Nanobody designs against a spider DUF7041 domain-containing protein

The target was a DUF7041 domain-containing protein from Entelegynae, a group of spiders, and the sequence used may represent just one domain.

Target sequence: MTQSVEDISFVSRVVVKIPPVWKTNIPPWLKQCETAFSLARITNDETKFSHLIANIDSETLEHVSDIILNLPVTDKYLTLKNRLTSEFQDTETQQIKKTTV

Starting nanobody (VHH), 121 residues: EVQLVESGGGLVQPGGSLRLSCAASGRTSSIIVIGWFRQAPGKGRELVASIFWGGTRTYYPDSVEGRFTISRDNAKRMVYLQMNSLRAEDTAVYYCAAFARISPYDFTNYWGQGTQVTVSS

This is the structural model for those sequences.
């Protein structure tokens, strides 16, 4: 089932392609990120975090700045993912109310 | 590397004001977000203000909203926390902290050593 130790440690830096954040569809974007990590066989939390944060724009980061400054030593990706999911669950409703012209 | 040095802590009476300063040095262009935390004795560390290094968006928790104001002077590489209407529960060690990009896929937090704020009659 699992590949050799080298596959887990180094695959994330070479192969994974994460799309830029989908500002109005963050939960589906996170699912796309999870699929990309799975295909690249990335399981390391900190590696996932690095790829996720690299593809989030500054506007999105502003909404989670409180946790970004105080991330735990472990579970950085899990923490960010859970916060992005909860923070942006109402994005569709908010976009409809804004009615961008 | 980024270095953060806080100053401006001290003893102040309830209802008073105090301004903390954070001097940032080193590769400050790598900073994305910078802010202030506090930690009272026997309590966890809590964020009290943050500001984006390249923008004006700020964040404050309810406990300090309306009383604390974060600002920044990027030319001087300084970040300030103006604390007004201080209360005994604001007594804590205050830390400057920054989230920075080291390389395209590497990020880290930097912390200052802290400055004591004591609100007491």

The site was mostly helical. It comprised the target's Phe49, Ser50, His51, Ile53 and Ala54, the stretch from Leu61 to Asp66, and Ile68, Leu69 and Arg83, along with the loop residues Asn70 and Leu71. Numbering is sequential along each chain and follows no antibody scheme.

All structures and effects on binding were computed, and none was measured. Each design was made from and compared with the parent sequence, meaning the best one up to that point.

Design 1. S50E replaced the binder's Ser50 in CDR2, which only grazed the target's Ser65 and Leu69. Relative to the parent sequence, this made the nanobody an about equivalent binder in the prediction. Glu50 hydrogen-bonded to the target's Ser65, and the binder's Phe99 and Asn109 gained contacts with the target's Leu71. The position evidently accommodated a longer polar side chain, but the added contacts brought no clear benefit, and the substitution was not kept.

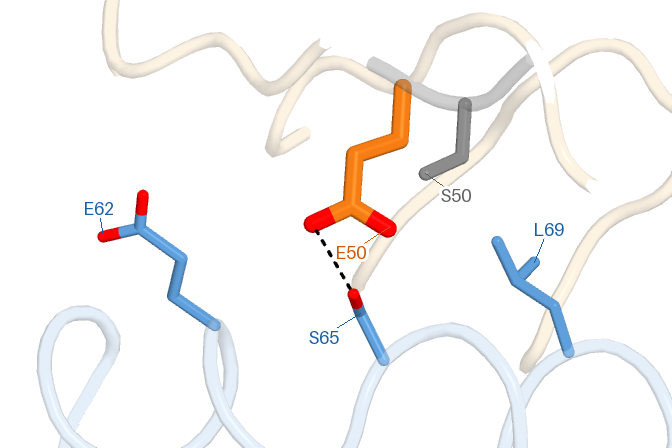
S50E beside the target's Glu62, Ser65 and Leu69, with the old side chain in gray, the new one in orange and target residues in blue. Dashes in these pictures mark polar contacts in a single prediction; only those that persist from model to model count as bonds in the text.

Design 2. I32L changed the binder's Ile32 in CDR1, which had scant contact with the target's Leu61. The substitution was a predicted gain for binding. Leu32 packed against that leucine, probably because branching farther from the backbone put its methyl groups within better reach of the nonpolar surface. This design became the parent sequence.

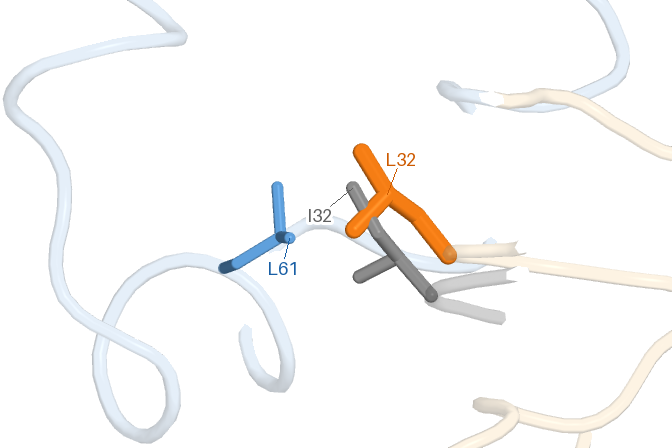
I32L and the target's Leu61.

Design 3. Y59H and P104R were made together. The binder's Tyr59 in CDR2 had rested on the target's Asp66, while its Pro104 in CDR3 had skimmed the target's Ala54. The pair was likely an improvement, according to the prediction. His59 kept the packing and added a hydrogen bond to Asp66, whereas Arg104 remained at the margin of Ala54. An imidazole can donate a hydrogen bond to a carboxylate, which offered a plausible reason, although neither substitution was tested alone. Both were carried forward.

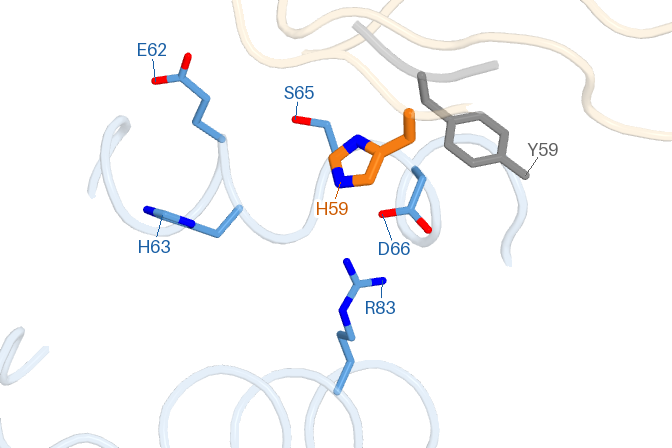
Y59H among the target's Glu62, His63, Ser65, Asp66 and Arg83.

Design 4. H59Y and F99Y replaced the binder's His59, which hydrogen-bonded to the target's Asp66, and its Phe99 in CDR3, which lay against the target's Phe49 and Ile68. Compared with the parent sequence, they made the nanobody a far poorer predicted binder. Tyr59 packed on Asp66 without the hydrogen bond. Tyr99 lost the target's Phe49 and sat against Ile68, Leu69 and Leu71. The missing bond, a hydroxyl in a nonpolar patch, or both could have been responsible. Neither substitution was kept.

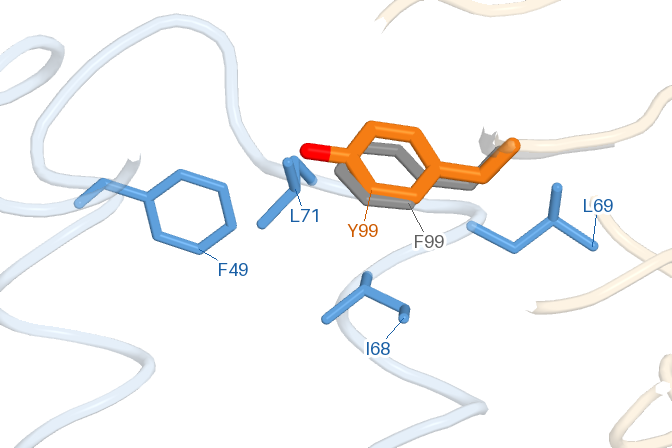
F99Y with the target's Phe49, Ile68, Leu69 and Leu71.

Design 5. G35R placed arginine at the binder's Gly35 in CDR1, which lightly touched the target's Leu69. It was computed to be a large loss for binding. No reliable bound arrangement emerged, so new contacts could not be assigned. Glycine probably left room for the target's leucine that a side chain would crowd. The parent sequence was unchanged.

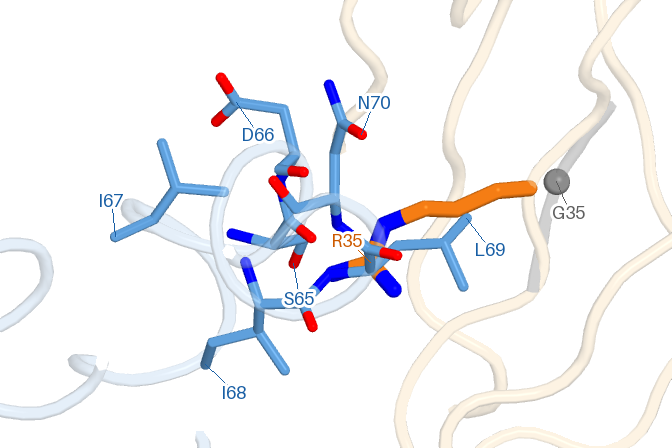
G35R laid onto the earlier design's pose, near the target's Ser65, Asp66, Ile68, Leu69 and Asn70.

Design 6. Y105T replaced the binder's Tyr105 in CDR3, which packed against the target's His51 and Ala54 and made a backbone hydrogen bond to the target's Ser50. The prediction made this a likely setback. Thr105 only brushed those three residues, and the hydrogen bond was gone. Threonine was presumably too short to cover the helical surface as the ring had, and tyrosine was retained.

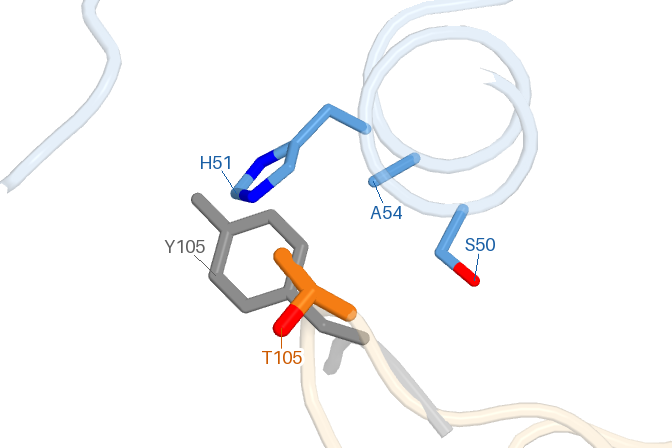
Y105T facing the target's Ser50, His51 and Ala54.

Design 7. G35I was combined with S50D. The binder's Gly35 and Ser50 had both been in slight contact with the target's Leu69, and the serine also with the target's Ser65 and Asp66. The pair made the nanobody a much poorer predicted binder than the parent sequence. The complex could not be modelled with confidence. Crowding at position 35 would fit design 5, but an aspartate near the target's Asp66 might also have been repelled. Both substitutions were dropped.

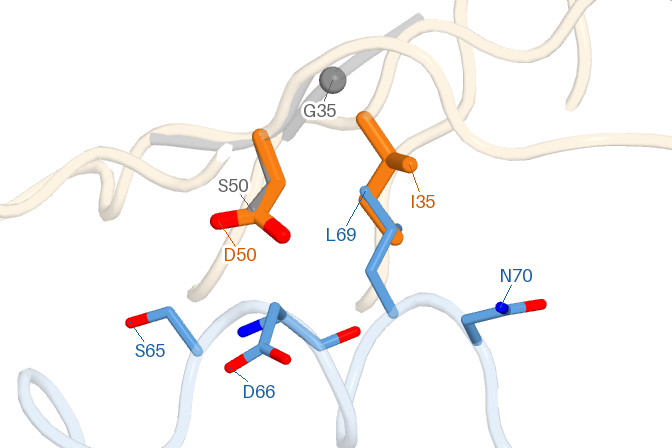
S50D and G35I laid onto the earlier design's pose, with the target's Ser65, Asp66, Leu69 and Asn70.

Design 8. A97N and F107P both altered CDR3, where the binder's Ala97 grazed the target's Leu69 and its Phe107 packed on the target's Ser50 and Ile53. Together they were a large predicted loss for binding. The calculation gave no dependable placement of the nanobody. Proline removed an aromatic ring and may have distorted the loop, while asparagine put a polar group near a leucine. Their effects could not be separated, and neither was kept.

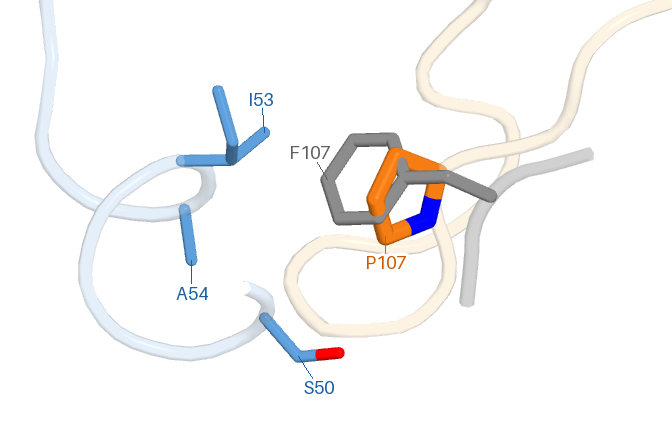
F107P with the target's Ser50, Ile53 and Ala54.

Design 9. S50G and F52W changed two CDR2 residues. The binder's Ser50 had lightly touched the target's Ser65, Asp66 and Leu69, and its Phe52 had lain across the target's Ser58, Leu61 and Glu62. As modelled, the combination was likely a major setback. Trp52 kept the same partners and Gly50 grazed only Leu69, but the binder's Thr56 and Arg57 lost their backbone hydrogen bonds to Glu62. The larger ring or the more flexible glycine may have shifted the loop. The parent sequence stood.

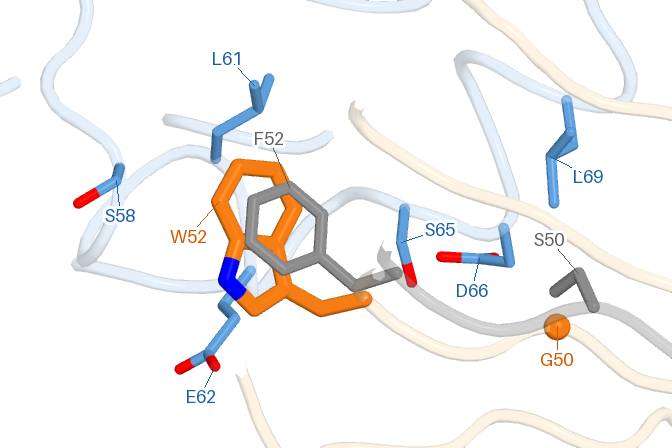
F52W and S50G with the target's Ser58, Leu61, Glu62, Ser65, Asp66 and Leu69.

Design 10. Y105Q replaced the binder's tyrosine that lay on the target's His51 and Ala54 and bonded through its backbone to the target's Ser50. Relative to the parent sequence, the nanobody was predicted to be a poorer binder. Gln105 preserved the backbone bond and added a hydrogen bond to His51, but lost the ring's packing. As in design 6, surface coverage appeared to matter, and a polar contact did not make up for it. The substitution was discarded.

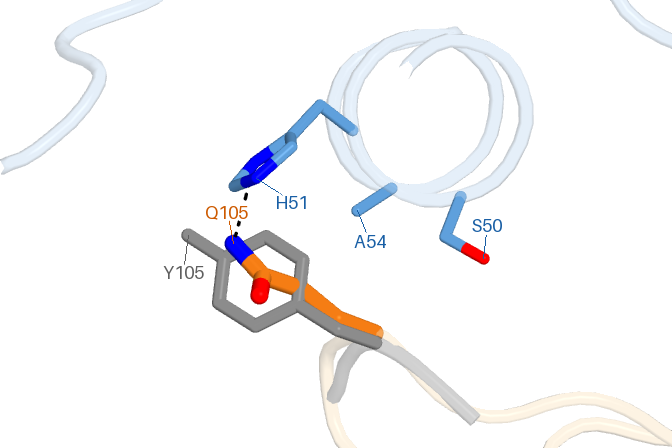
Y105Q beside the target's Ser50, His51 and Ala54.

Design 11. S50L put leucine at the binder's Ser50, then in marginal contact with the target's Ser65, Asp66 and Leu69. This was a large computed loss for binding. Leu50 packed on Ser65 and Leu69, and several contacts appeared elsewhere, including a salt bridge from the binder's Arg57 to the target's Glu62. However, the binder's Leu32, Val33 and Leu47 lost their packing on the target's Leu61, Ser65 and Asn70, respectively. Since glutamate had been tolerated, size alone was an unlikely cause; a branched nonpolar group may have fitted poorly in this partly polar spot. Serine was retained.

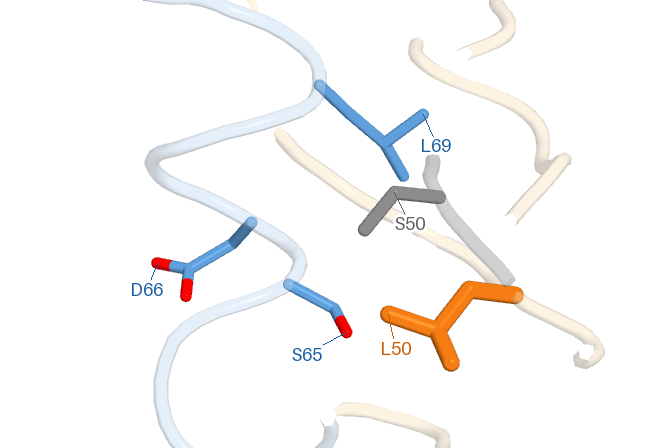
S50L with the target's Ser65, Asp66 and Leu69.

Design 12. Y105D replaced the binder's Tyr105, with its packing on the target's His51 and Ala54 and its backbone bond to the target's Ser50. The prediction pointed to a severe setback. Asp105 hardly reached those residues, and the binder's Thr56 lost its backbone hydrogen bond to the target's Glu62. The cost of shielding a carboxylate from water may have added to the loss of the ring, explaining why aspartate fared worse than threonine or glutamine. It was not kept.

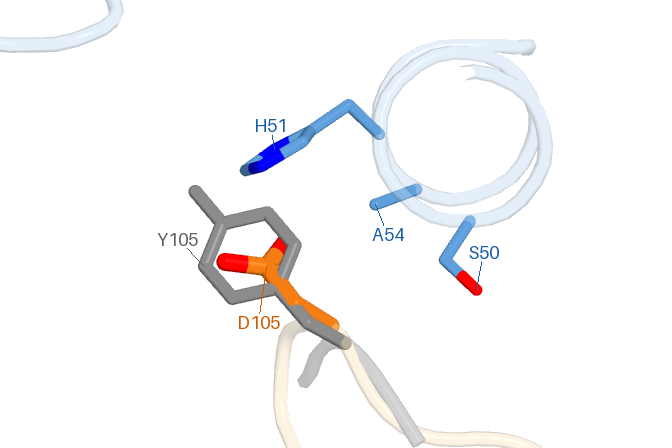
Y105D near the target's Ser50, His51 and Ala54.

Design 13. V33L enlarged the binder's Val33 in CDR1, which packed on the target's Ser65, Ile68 and Leu69. It left the nanobody a roughly equivalent predicted binder. Leu33 kept all three partners. Elsewhere, gains such as a hydrogen bond from the binder's Ser50 to the target's Ser65 came with losses such as the binder's Leu32 contact with the target's Leu61. These changes may have offset one another, and valine stayed.

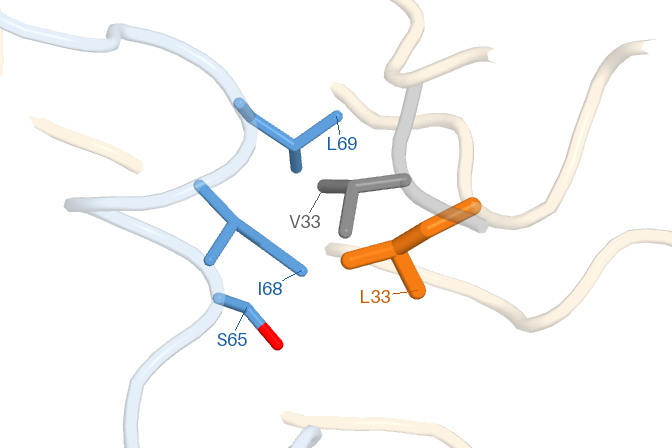
V33L against the target's Ser65, Ile68 and Leu69.

Design 14. F52P replaced the binder's Phe52, which spanned the target's Ser58, Leu61 and Glu62. It was a predicted gain for binding. Pro52 packed only on Glu62, but the binder's Val33 now reached the target's Leu61, and the binder's Ser50 packed against and hydrogen-bonded to the target's Ser65. The binder's Arg57 lost a hydrogen bond to the target's His63. A compact residue may have let its neighbors settle closer to the helix, consistent with the poor showing of the design containing tryptophan. This became the parent sequence.

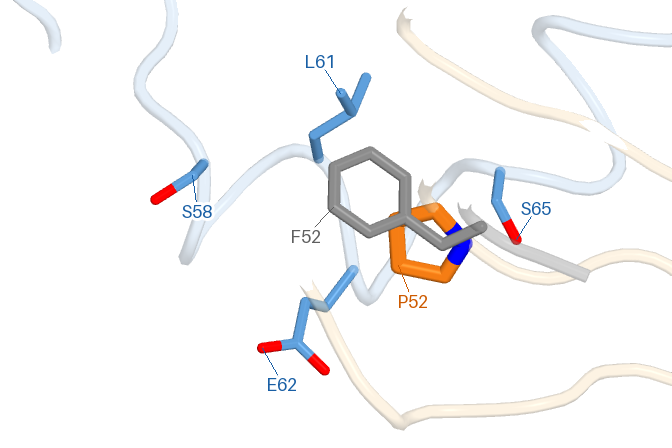
F52P with the target's Ser58, Leu61, Glu62 and Ser65.

Design 15. V33T and G35V were paired in CDR1. The binder's Val33 had packed on the target's Leu61, Ser65, Ile68 and Leu69, and its Gly35 had just touched Leu69. By computation, this was likely a major setback. No trustworthy complex was obtained, as with the other designs that filled position 35. Crowding there was a plausible cause, though threonine also brought a hydroxyl into a largely nonpolar contact. Neither substitution was kept.

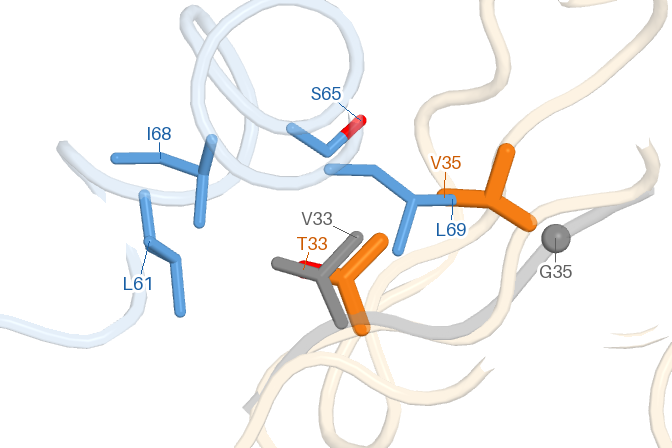
V33T and G35V laid onto the earlier design's pose, with the target's Leu61, Ser65, Ile68 and Leu69.

Design 16. A98V changed the binder's Ala98 in CDR3, which made only glancing contact with the target's Leu69. Relative to the parent sequence, predicted binding was about equivalent. Val98 likewise only grazed Leu69, suggesting that the extra methyl groups added little to the interface. Alanine was retained.

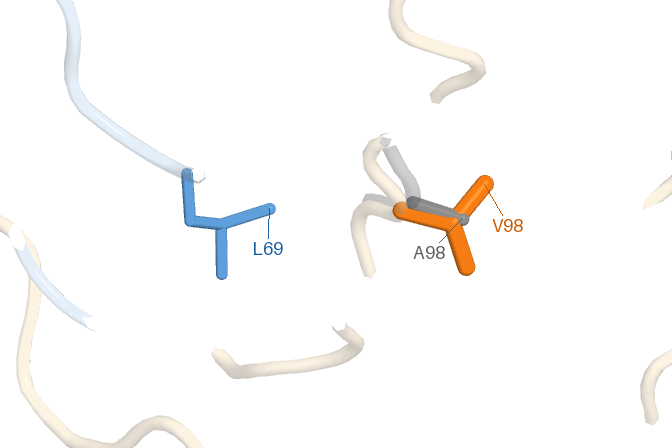
A98V and the target's Leu69.

The best sequence was design 14, carrying I32L, F52P, Y59H and P104R. It was predicted to bind far better than the starting nanobody, and its interface was modelled with confidence.

Final sequence: EVQLVESGGGLVQPGGSLRLSCAASGRTSSILVIGWFRQAPGKGRELVASIPWGGTRTHYPDSVEGRFTISRDNAKRMVYLQMNSLRAEDTAVYYCAAFARISRYDFTNYWGQGTQVTVSS

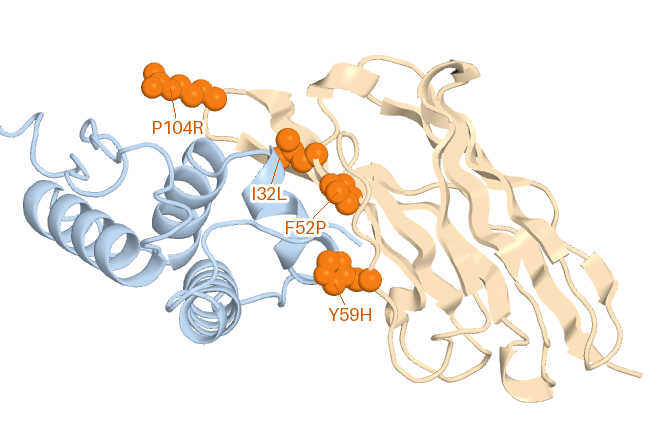
The final complex, with the target in pale blue, the binder in pale orange and side chains that differ from the start as orange spheres.

The predictions favored a binder that covered the target's Leu61, Ile68 and Leu69 with nonpolar side chains. Leucine served at binder position 32 and valine or leucine at 33, while the framework residues Phe37 and Leu47 lay against the target's Leu69 and Asn70. Aromatic residues in CDR3 covered the neighboring surface: Phe99 met the target's Phe49 and Ile68, Tyr105 its Ser50, His51 and Ala54, and Phe107 its Ser50, Ile53 and Ala54. Of these three, only Tyr105 was varied alone, and each polar, nonaromatic replacement weakened predicted binding.

Along the target's Glu62 to Asp66, the predictions favored a compact CDR2 rich in hydrogen bonds. The binder's Pro52 rested on the target's Glu62, to which the backbones of its Thr56 and Arg57 bonded. The binder's Ser50 and His59 both bonded to the target's Ser65 in the final model, with His59 packing on the target's His63 and Asp66, although the benefit of histidine was never separated from that of Arg104. The clearest things to avoid were leucine at binder position 50, loss of the ring at 105, especially to aspartate, and replacement of Gly35, which left no reliable complex in any design that included it.